The target is a flavin reductase like domain-containing protein from bacteria.

Target sequence: MESDQFRGIMRQLATGVTVVTSRSGTEPVGMTVSAFNSVAVDPPLVLVCLTVGGATTMAVSATNKFTVNILADDQAELSNRFAFTEQEQRFDELEWTWTELGTPRLHGLLAHLDCEVTDAVVAGDHVVFIGAVVGGDRHDGTPLMYTDGGYHRPEPIGS

Starting minibinder sequence: SQEEIEEAYDEYVEEAFSIYDTMLQTIEDEGGSEEAKLLLKREFTLLMFRSSKLVNQVIKALNQ

This is the structural model for those sequences.
């Protein structure tokens, strides 16, 4: 299967949008990730898939810590920032705080999950990290969705 | 102490990335393949994960 065909098929699966964040030395790093899912409830485990060789990927590997920042529907610009701008500029003039794990938590989120890596598997040009959830919170709001190459808001069915 | 182990690990991480950067640059300077660069990136990622996991396990053991 050709790469363009694969991407076209995957765009049909609507997802939430996350920014995965970690720490490189003393500096915050992060990248936009749609390849996020729950894995287990007891214990609470998640997965994220990160590109091999990226700054965030290397930081997660070196620290075993990451935060999943689940974006709200008014945060499409934040999603684009962590996907397309230079790593050194991603946190410029942005409101965020360090978690107890030493990972960045962005502000205005729908939710966040603070994770410790328990396993890592290299798969092609990505690493699948399994994270044990050790903290998190949620807020009122509507999720940012990504499908068919664009950002969307969910609407209730049957109203 | 936990602080001594954490400080030693931070120094190790700095040196490990410096060595990695040198190896990656050498591959590029000598016309190495994209396959060789990908191999280095994959194996270094796993090395850092295993190193971090070991340090966290040792710290856990000290706090038992």
């Amino acid at each position: 299967m050709e790469s363009d065909q694969f991407r076209g098929i995957m765009r049909q699966l609507a997802t939430g949008v996350t920014v995965v964040t970690s720490r490189s030395g003393t500096e915050p790093v992060g990248m936009t990730v749609s390849a996020f899912n729950s894995v287990a409830v007891d214990p609470p485990l998640v997965l994220v898939c990160l590109t091999v060789g990226g700054a965030t990927t290397m930081a997660v590997s070196a620290t075993n810590k990451f935060t999943v920042n689940i974006l709200a529907d008014d945060q499409a610009e934040l999603s684009n920032r962590f996907a397309f701008t230079e790593q050194e500029q991603r946190f410029d003039e942005l409101e965020w705080t360090w978690t107890e794990l030493g990972t960045p938590r962005l502000h205005g989120l729908l939710a966040h999950l603070d994770c410790e890596v328990t396993d890592a598997v290299v798969a092609g040009d990505h690493v699948v990290f399994i994270g044990a959830v050790v903290g998190g919170d949620r807020h009122d709001g509507t999720p940012l969705m990504y499908t068919d190459g664009g950002y969307h808001r969910p609407e209730p069915i049957g109203s | 102490s936990q602080e001594e182990i954490e400080e030693a690990y931070d120094e190790y991480v700095e040196e490990a990335f410096s060595i990695y950067d040198t190896m990656l640059q050498t591959i590029e300077d000598e016309g190495g393949s994209e396959e060789a660069k990908l191999l280095l990136k994959r194996e270094f990622t796993l090395l850092m994960f295993r190193s971090s996991k070991l340090v966290n396990q040792v710290i856990k053991a000290l706090n038992q």

All structures and binding outcomes described here are computed predictions, not measurements.

The first variant applies Y9M+F17Y+L38N+F44E to the starting design. Binder Y9 hydrogen-bonds to the backbone of target A62, binder F17 and F44 meet target M58 from helices 1 and 2 respectively, and binder L38 grazes target V52. Predicted binding deteriorates sharply after these edits, and no reliable bound arrangement emerges. Placing a charged glutamate beside the nonpolar M58 is a plausible cause, although its effect cannot be separated from the others. The starting design remains the current lead.

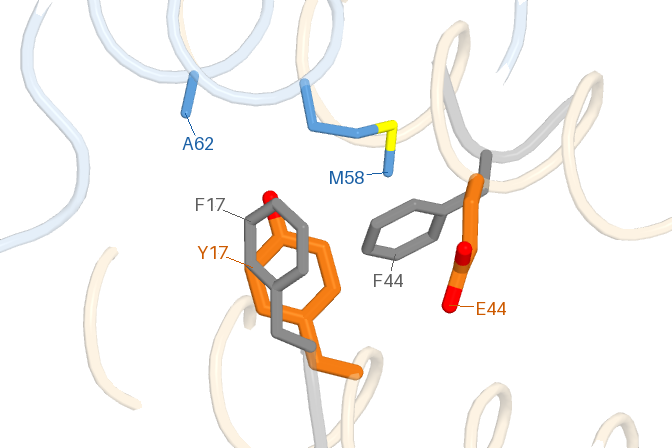
Binder edits F17Y and F44E near target M58 and A62, with old side chains in gray, new ones in orange and target residues in blue. In every panel, a dashed line is a polar contact in that particular model; the description keeps to bonds found in a majority of the models.

M48Q replaces a helix 2 methionine that rests against target S61 and A62. In silico, the edit should lower affinity, and it is not kept. Binder Q48 still reaches S61 but loses A62, which suggests that a polar amide covers the alanine methyl group less well than a methionine of similar length.

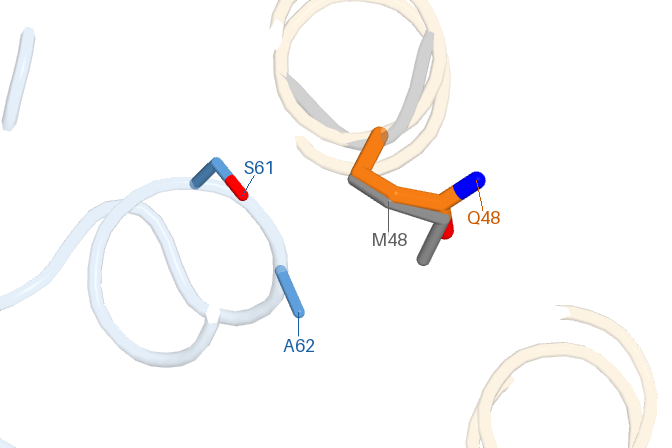
Binder edit M48Q beside target S61 and A62.

R42Q changes a helix 2 arginine lying against target V52 and V122. The predicted consequence for complex formation is a gain, and this variant becomes the current lead. Binder Q42 gives up V52, keeps V122 and hydrogen-bonds to the backbone of target G124, while binder F49 gains contact with target T118. The shorter, neutral side chain probably places its amide well for pairing with this loop.

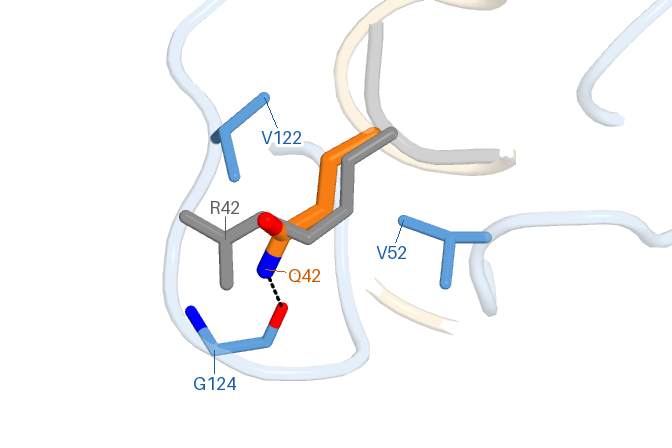
Binder edit R42Q with target V52, V122 and G124.

Y9F+F17L+Y20F+L46N alters both helices. Binder Y9 bonds to the target A62 backbone, F17 contacts target M58, Y20 lightly brushes target G53 and M58, and L46 sits on target V122. Built into the current lead, the combination preserves modelled binding at about the same level and is not adopted.

Binder L17 and N46 keep their predecessors' partners, and F20 settles more closely on G53 and M58, but F9 cannot make the bond to A62. Binder V13 and Q42 gain contact with target A62 and V52 respectively, and binder T45 bonds to the G53 backbone. Binder F49 loses its backbone bond to target S61 and its contact with target T118. The gains and losses appear to cancel.

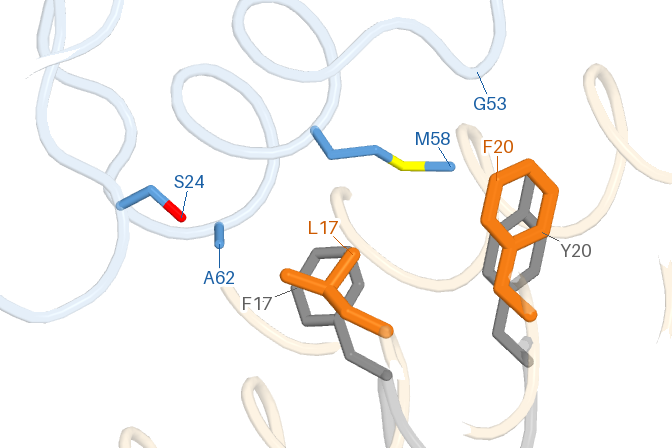
Binder edits Y20F and F17L with target S24, G53, M58 and A62.

In F17W+M48H+K53H+N56R, the first two edits replace residues covering target M58, S61 and A62. The others replace helix 2 residues that only skim target T63, N64, K65 and T118. Computed binding deteriorates greatly, and the variant is dropped. The binder cannot be placed with confidence, so crowding by tryptophan and loss of the nonpolar methionine are only possible explanations.

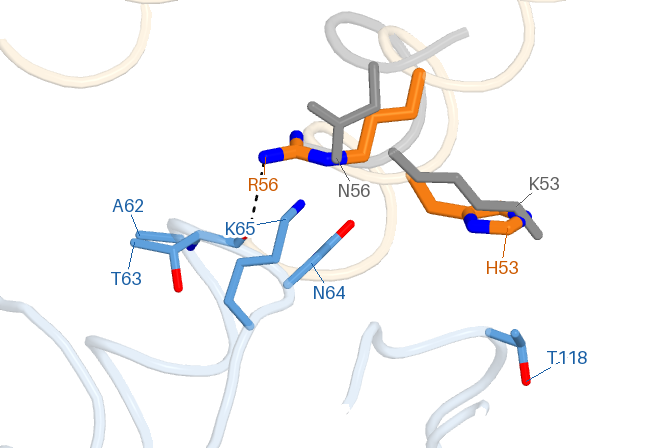
Binder edits N56R and K53H near target T63, N64, K65 and T118.

T45V edits a helix 2 threonine that contacts target V127 and makes a backbone hydrogen bond to target S61. By calculation it should raise affinity, and it joins R42Q in the current lead. Binder V45 retains V127 and also touches target V52 and M58. Exchanging a hydroxyl for a methyl keeps the branched shape and likely suits these nonpolar neighbours better.

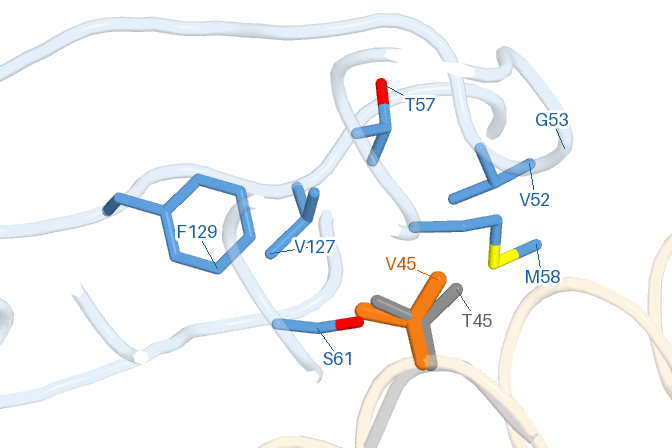
Binder edit T45V among target residues including V52, M58, S61 and V127.

S52A removes a helix 2 hydroxyl from a residue that hydrogen-bonds to the backbone of target A62 and T63 and lies against both, as well as target N64. The modelled result is a gain in binding, and the edit is carried forward. Binder A52 keeps the packing without the hydrogen bonds, and binder N56 now bonds to the T63 backbone. A close fit may matter more here than a hydroxyl, which must shed water to bind.

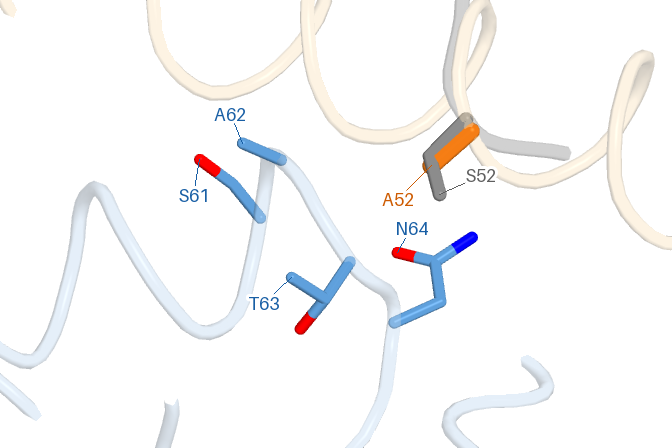
Binder edit S52A against target S61, A62, T63 and N64.

F49Y adds a hydroxyl to a helix 2 ring that contacts target N64, V117, T118, D119 and A120, at a position whose backbone bonds to target S61 and N64. Introduced into the current lead, it leaves predicted binding about the same and is not retained. Binder Y49 keeps most of these interactions but trades packing against T118 for a hydrogen bond to its backbone, apparently an even exchange.

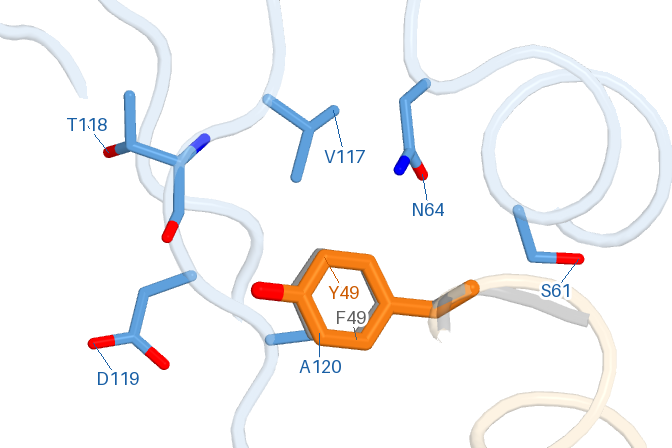
Binder edit F49Y with target S61, N64 and V117 through A120.

V13F enlarges a helix 1 residue that only just reaches target A62. Predicted binding deteriorates, so the current lead keeps valine. Binder F13 contacts target M58 and A62, and binder L38 gains target G124, but binder F17 loses A62 and binder V45 loses M58. The added ring seems to make its contacts at its neighbours' expense.

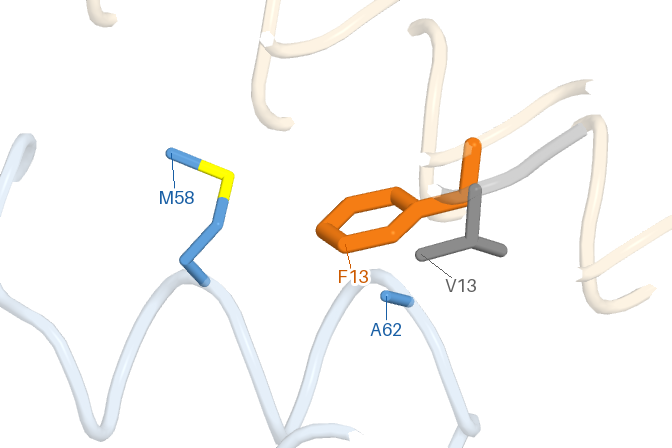
Binder edit V13F beside target M58 and A62.

Y9A+Y20W+A52V+K53E replaces the tyrosine bonded to target A62, the tyrosine on target M58, the alanine against target A62 through N64, and a lysine loosely adjoining target N64 and T118. In silico, the set should lower affinity substantially, and it is discarded. No dependable complex is obtained. Valine may be too bulky for binder position 52, and Y9A removes a hydrogen-bonding group, but neither effect is isolated.

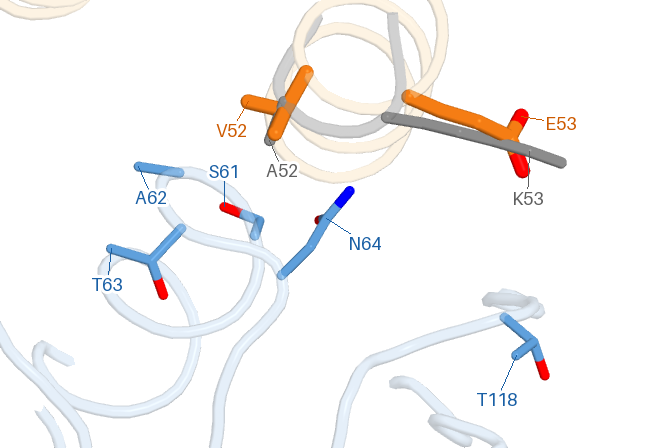
Binder edits A52V and K53E near target S61 through N64 and T118.

F49R substitutes arginine for the ring spanning target N64 and the strand from V117 to A120. The computed effect on complex formation is a large loss, and the current lead stands. Binder R49 keeps target S61, V117 and D119 as partners and bonds to the T118 backbone, but loses N64 and A120. Binder A52 also loses N64, and binder N56 its bond to target T63. A flexible, charged chain probably cannot replace the broad ring that seats this end of the helix.

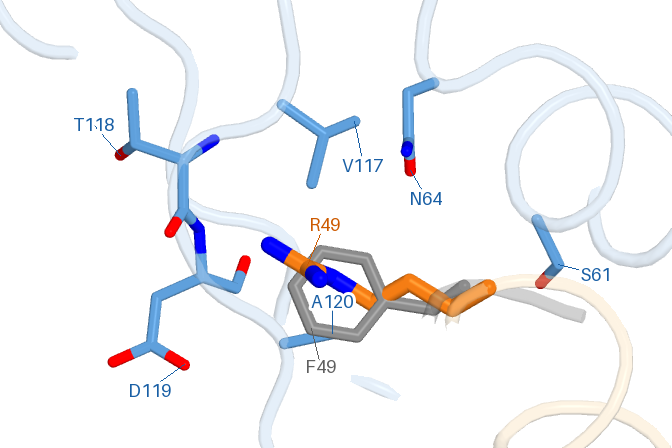
Binder edit F49R with target S61, N64 and V117 through A120.

Y20W+L46I+M48Y+F49I changes binder Y20 on target M58, L46 on target A120 and V122, M48 on target S61 and A62, and F49 between target N64 and the nearby strand. Engineered into the current lead, these edits greatly loosen predicted binding and are set aside. The bound position is too uncertain to assign contacts. Removing the ring at binder position 49 while adding one at 48 may spoil the fit, even though the surface stays largely hydrophobic.

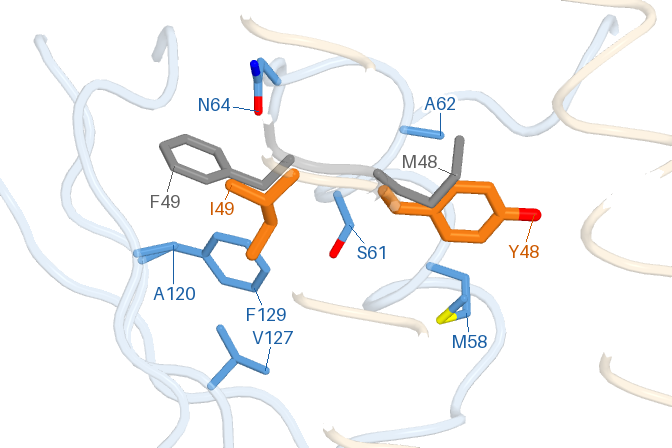
Binder edits F49I and M48Y near target residues including S61, A62, N64 and A120.

Q42L replaces the glutamine that touches target V122 and bonds to the target G124 backbone. Modelled binding deteriorates, and glutamine stays. Binder L42 contacts target V52 and V122, as the original arginine does, and has no bond to G124. Both residues fare worse than glutamine, which supports the inference that this bond is worth more than extra contact with V52.

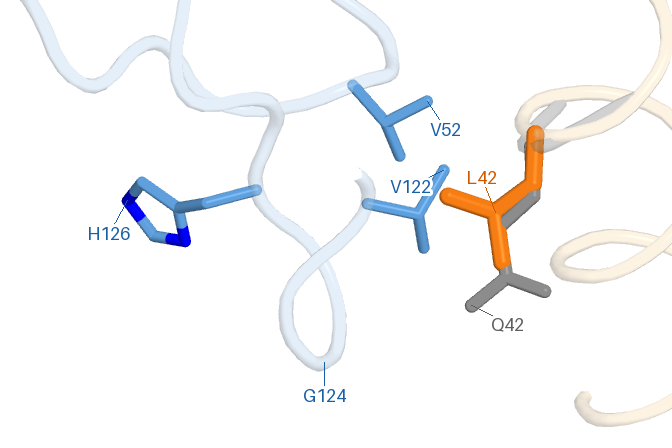
Binder edit Q42L with target V52, V122, G124 and H126.

L38R puts a positive charge early in helix 2, where leucine rests against target D125. According to the calculation it should lower affinity, and it is not kept. Binder R38 forms no salt bridge with D125, nor any persistent target contact. Binder Q42 gains target V52, but binder Y20 loses target M58 and binder K41 loses target V52 and G53. A nearby opposite charge seems insufficient to make up for the lost packing.

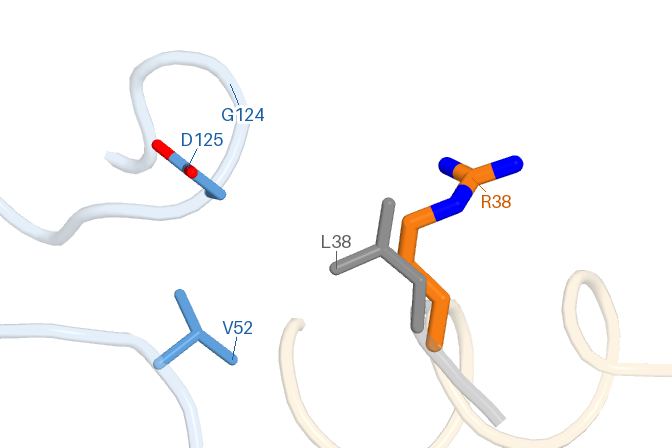
Binder edit L38R near target V52, G124 and D125.

L38N+Q42D+L46F+F49L runs along helix 2, where L38 meets target D125, Q42 bonds to target G124, L46 covers target A120 and V122, and F49 lies across target N64 and the adjacent strand. The prediction is a large loss of binding, leaving the current lead unchanged. No trustworthy bound structure results. Repulsion between binder D42 and target D125 could contribute, as could removal of the ring at binder position 49.

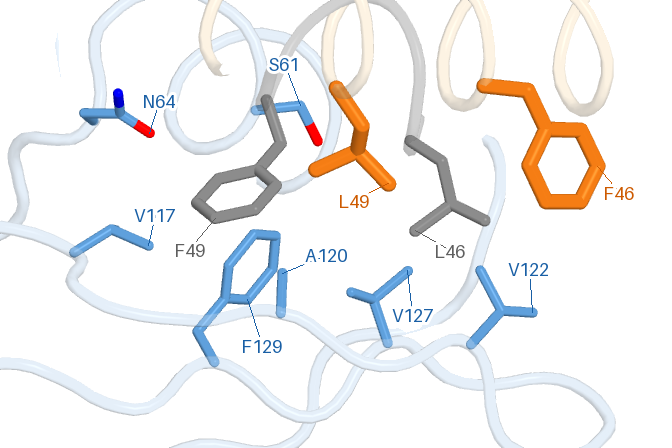
Binder edits F49L and L46F with target residues including N64, V117, A120 and V122.

Y9W enlarges the helix 1 aromatic residue that hydrogen-bonds to the target A62 backbone. Placed in the current lead, it loosens computed binding and is not adopted. Binder W9 keeps the bond and binder V13 gains contact with A62, but binder K41, V45 and A52 lose target G53, M58 and T63 respectively. Accommodating the larger ring may shift helix 2 on the target.

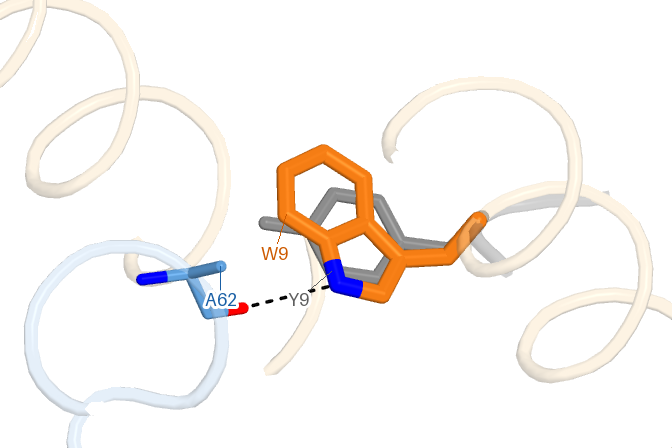
Binder edit Y9W beside target A62.

S18E+L39E+F49Y+A52G changes two residues with no lasting target contact, S18 in helix 1 and L39 in helix 2. It also changes the ring on target N64 and V117 through A120, and the alanine against target A62 through N64. Predicted binding improves, and all four edits are kept.

Binder Y49 hydrogen-bonds to the backbone of target T118 and D119, G52 only brushes target A62 and N64, and neither glutamate engages the target steadily. Binder D10 gains a salt bridge with target R23, V13 meets target A62, and K53 makes a backbone bond to target N64, while binder F17 and V45 lose target A62 and V127 respectively. Because F49Y alone is about neutral, the gain appears to need at least one other edit. Glycine may let the helix settle differently, but the glutamates could also act indirectly.

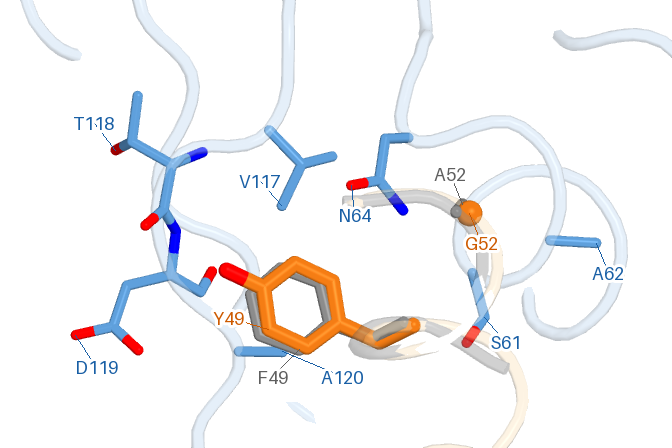
Binder edits F49Y and A52G with target S61, A62, N64 and V117 through A120.

This variant is the best overall and carries S18E+L39E+R42Q+T45V+F49Y+S52G relative to the starting design. It is predicted to bind far better than the start, with a confidently modelled interface.

Final sequence: SQEEIEEAYDEYVEEAFEIYDTMLQTIEDEGGSEEAKLELKQEFVLLMYRSGKLVNQVIKALNQ

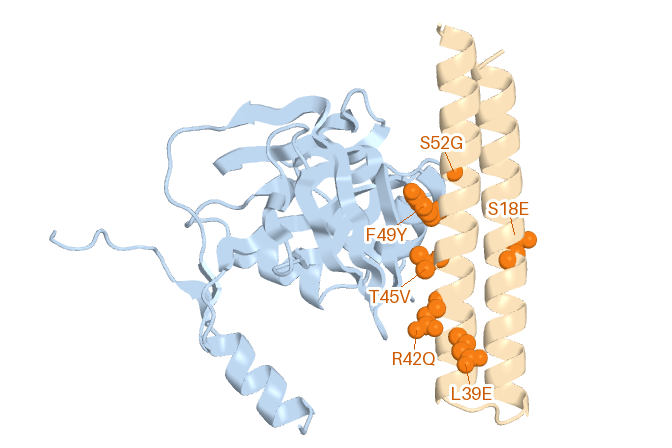
The whole final complex, with the target in pale blue, the binder in pale orange and side chains that differ from the start as orange spheres.

The predictions favor a binder that lays helix 2 across the target, combining nonpolar packing with hydrogen bonds to exposed backbone. Binder position 49 is best served by phenylalanine or tyrosine against target N64 and the V117 to A120 strand. The other preferred helix 2 residues are glutamine at 42 for the target G124 backbone, valine at 45, methionine at 48 over target S61 and A62, and leucine at 38 beside target D125. Position 52 favors a very small residue, either alanine or, alongside the edits that accompany it, glycine. Around this core, binder F17, Y20 and F44 cover target M58, binder Y9 and V13 engage target A62, and binder D10 pairs with target R23.

The predictions disfavor arginine at binder positions 38, 42 and especially 49, leucine at 42, glutamine at 48, and added bulk at 9 or 13. Combinations that replace several interface residues at once mostly fare much worse, and a new contact tends to be of little use when it displaces neighbouring ones.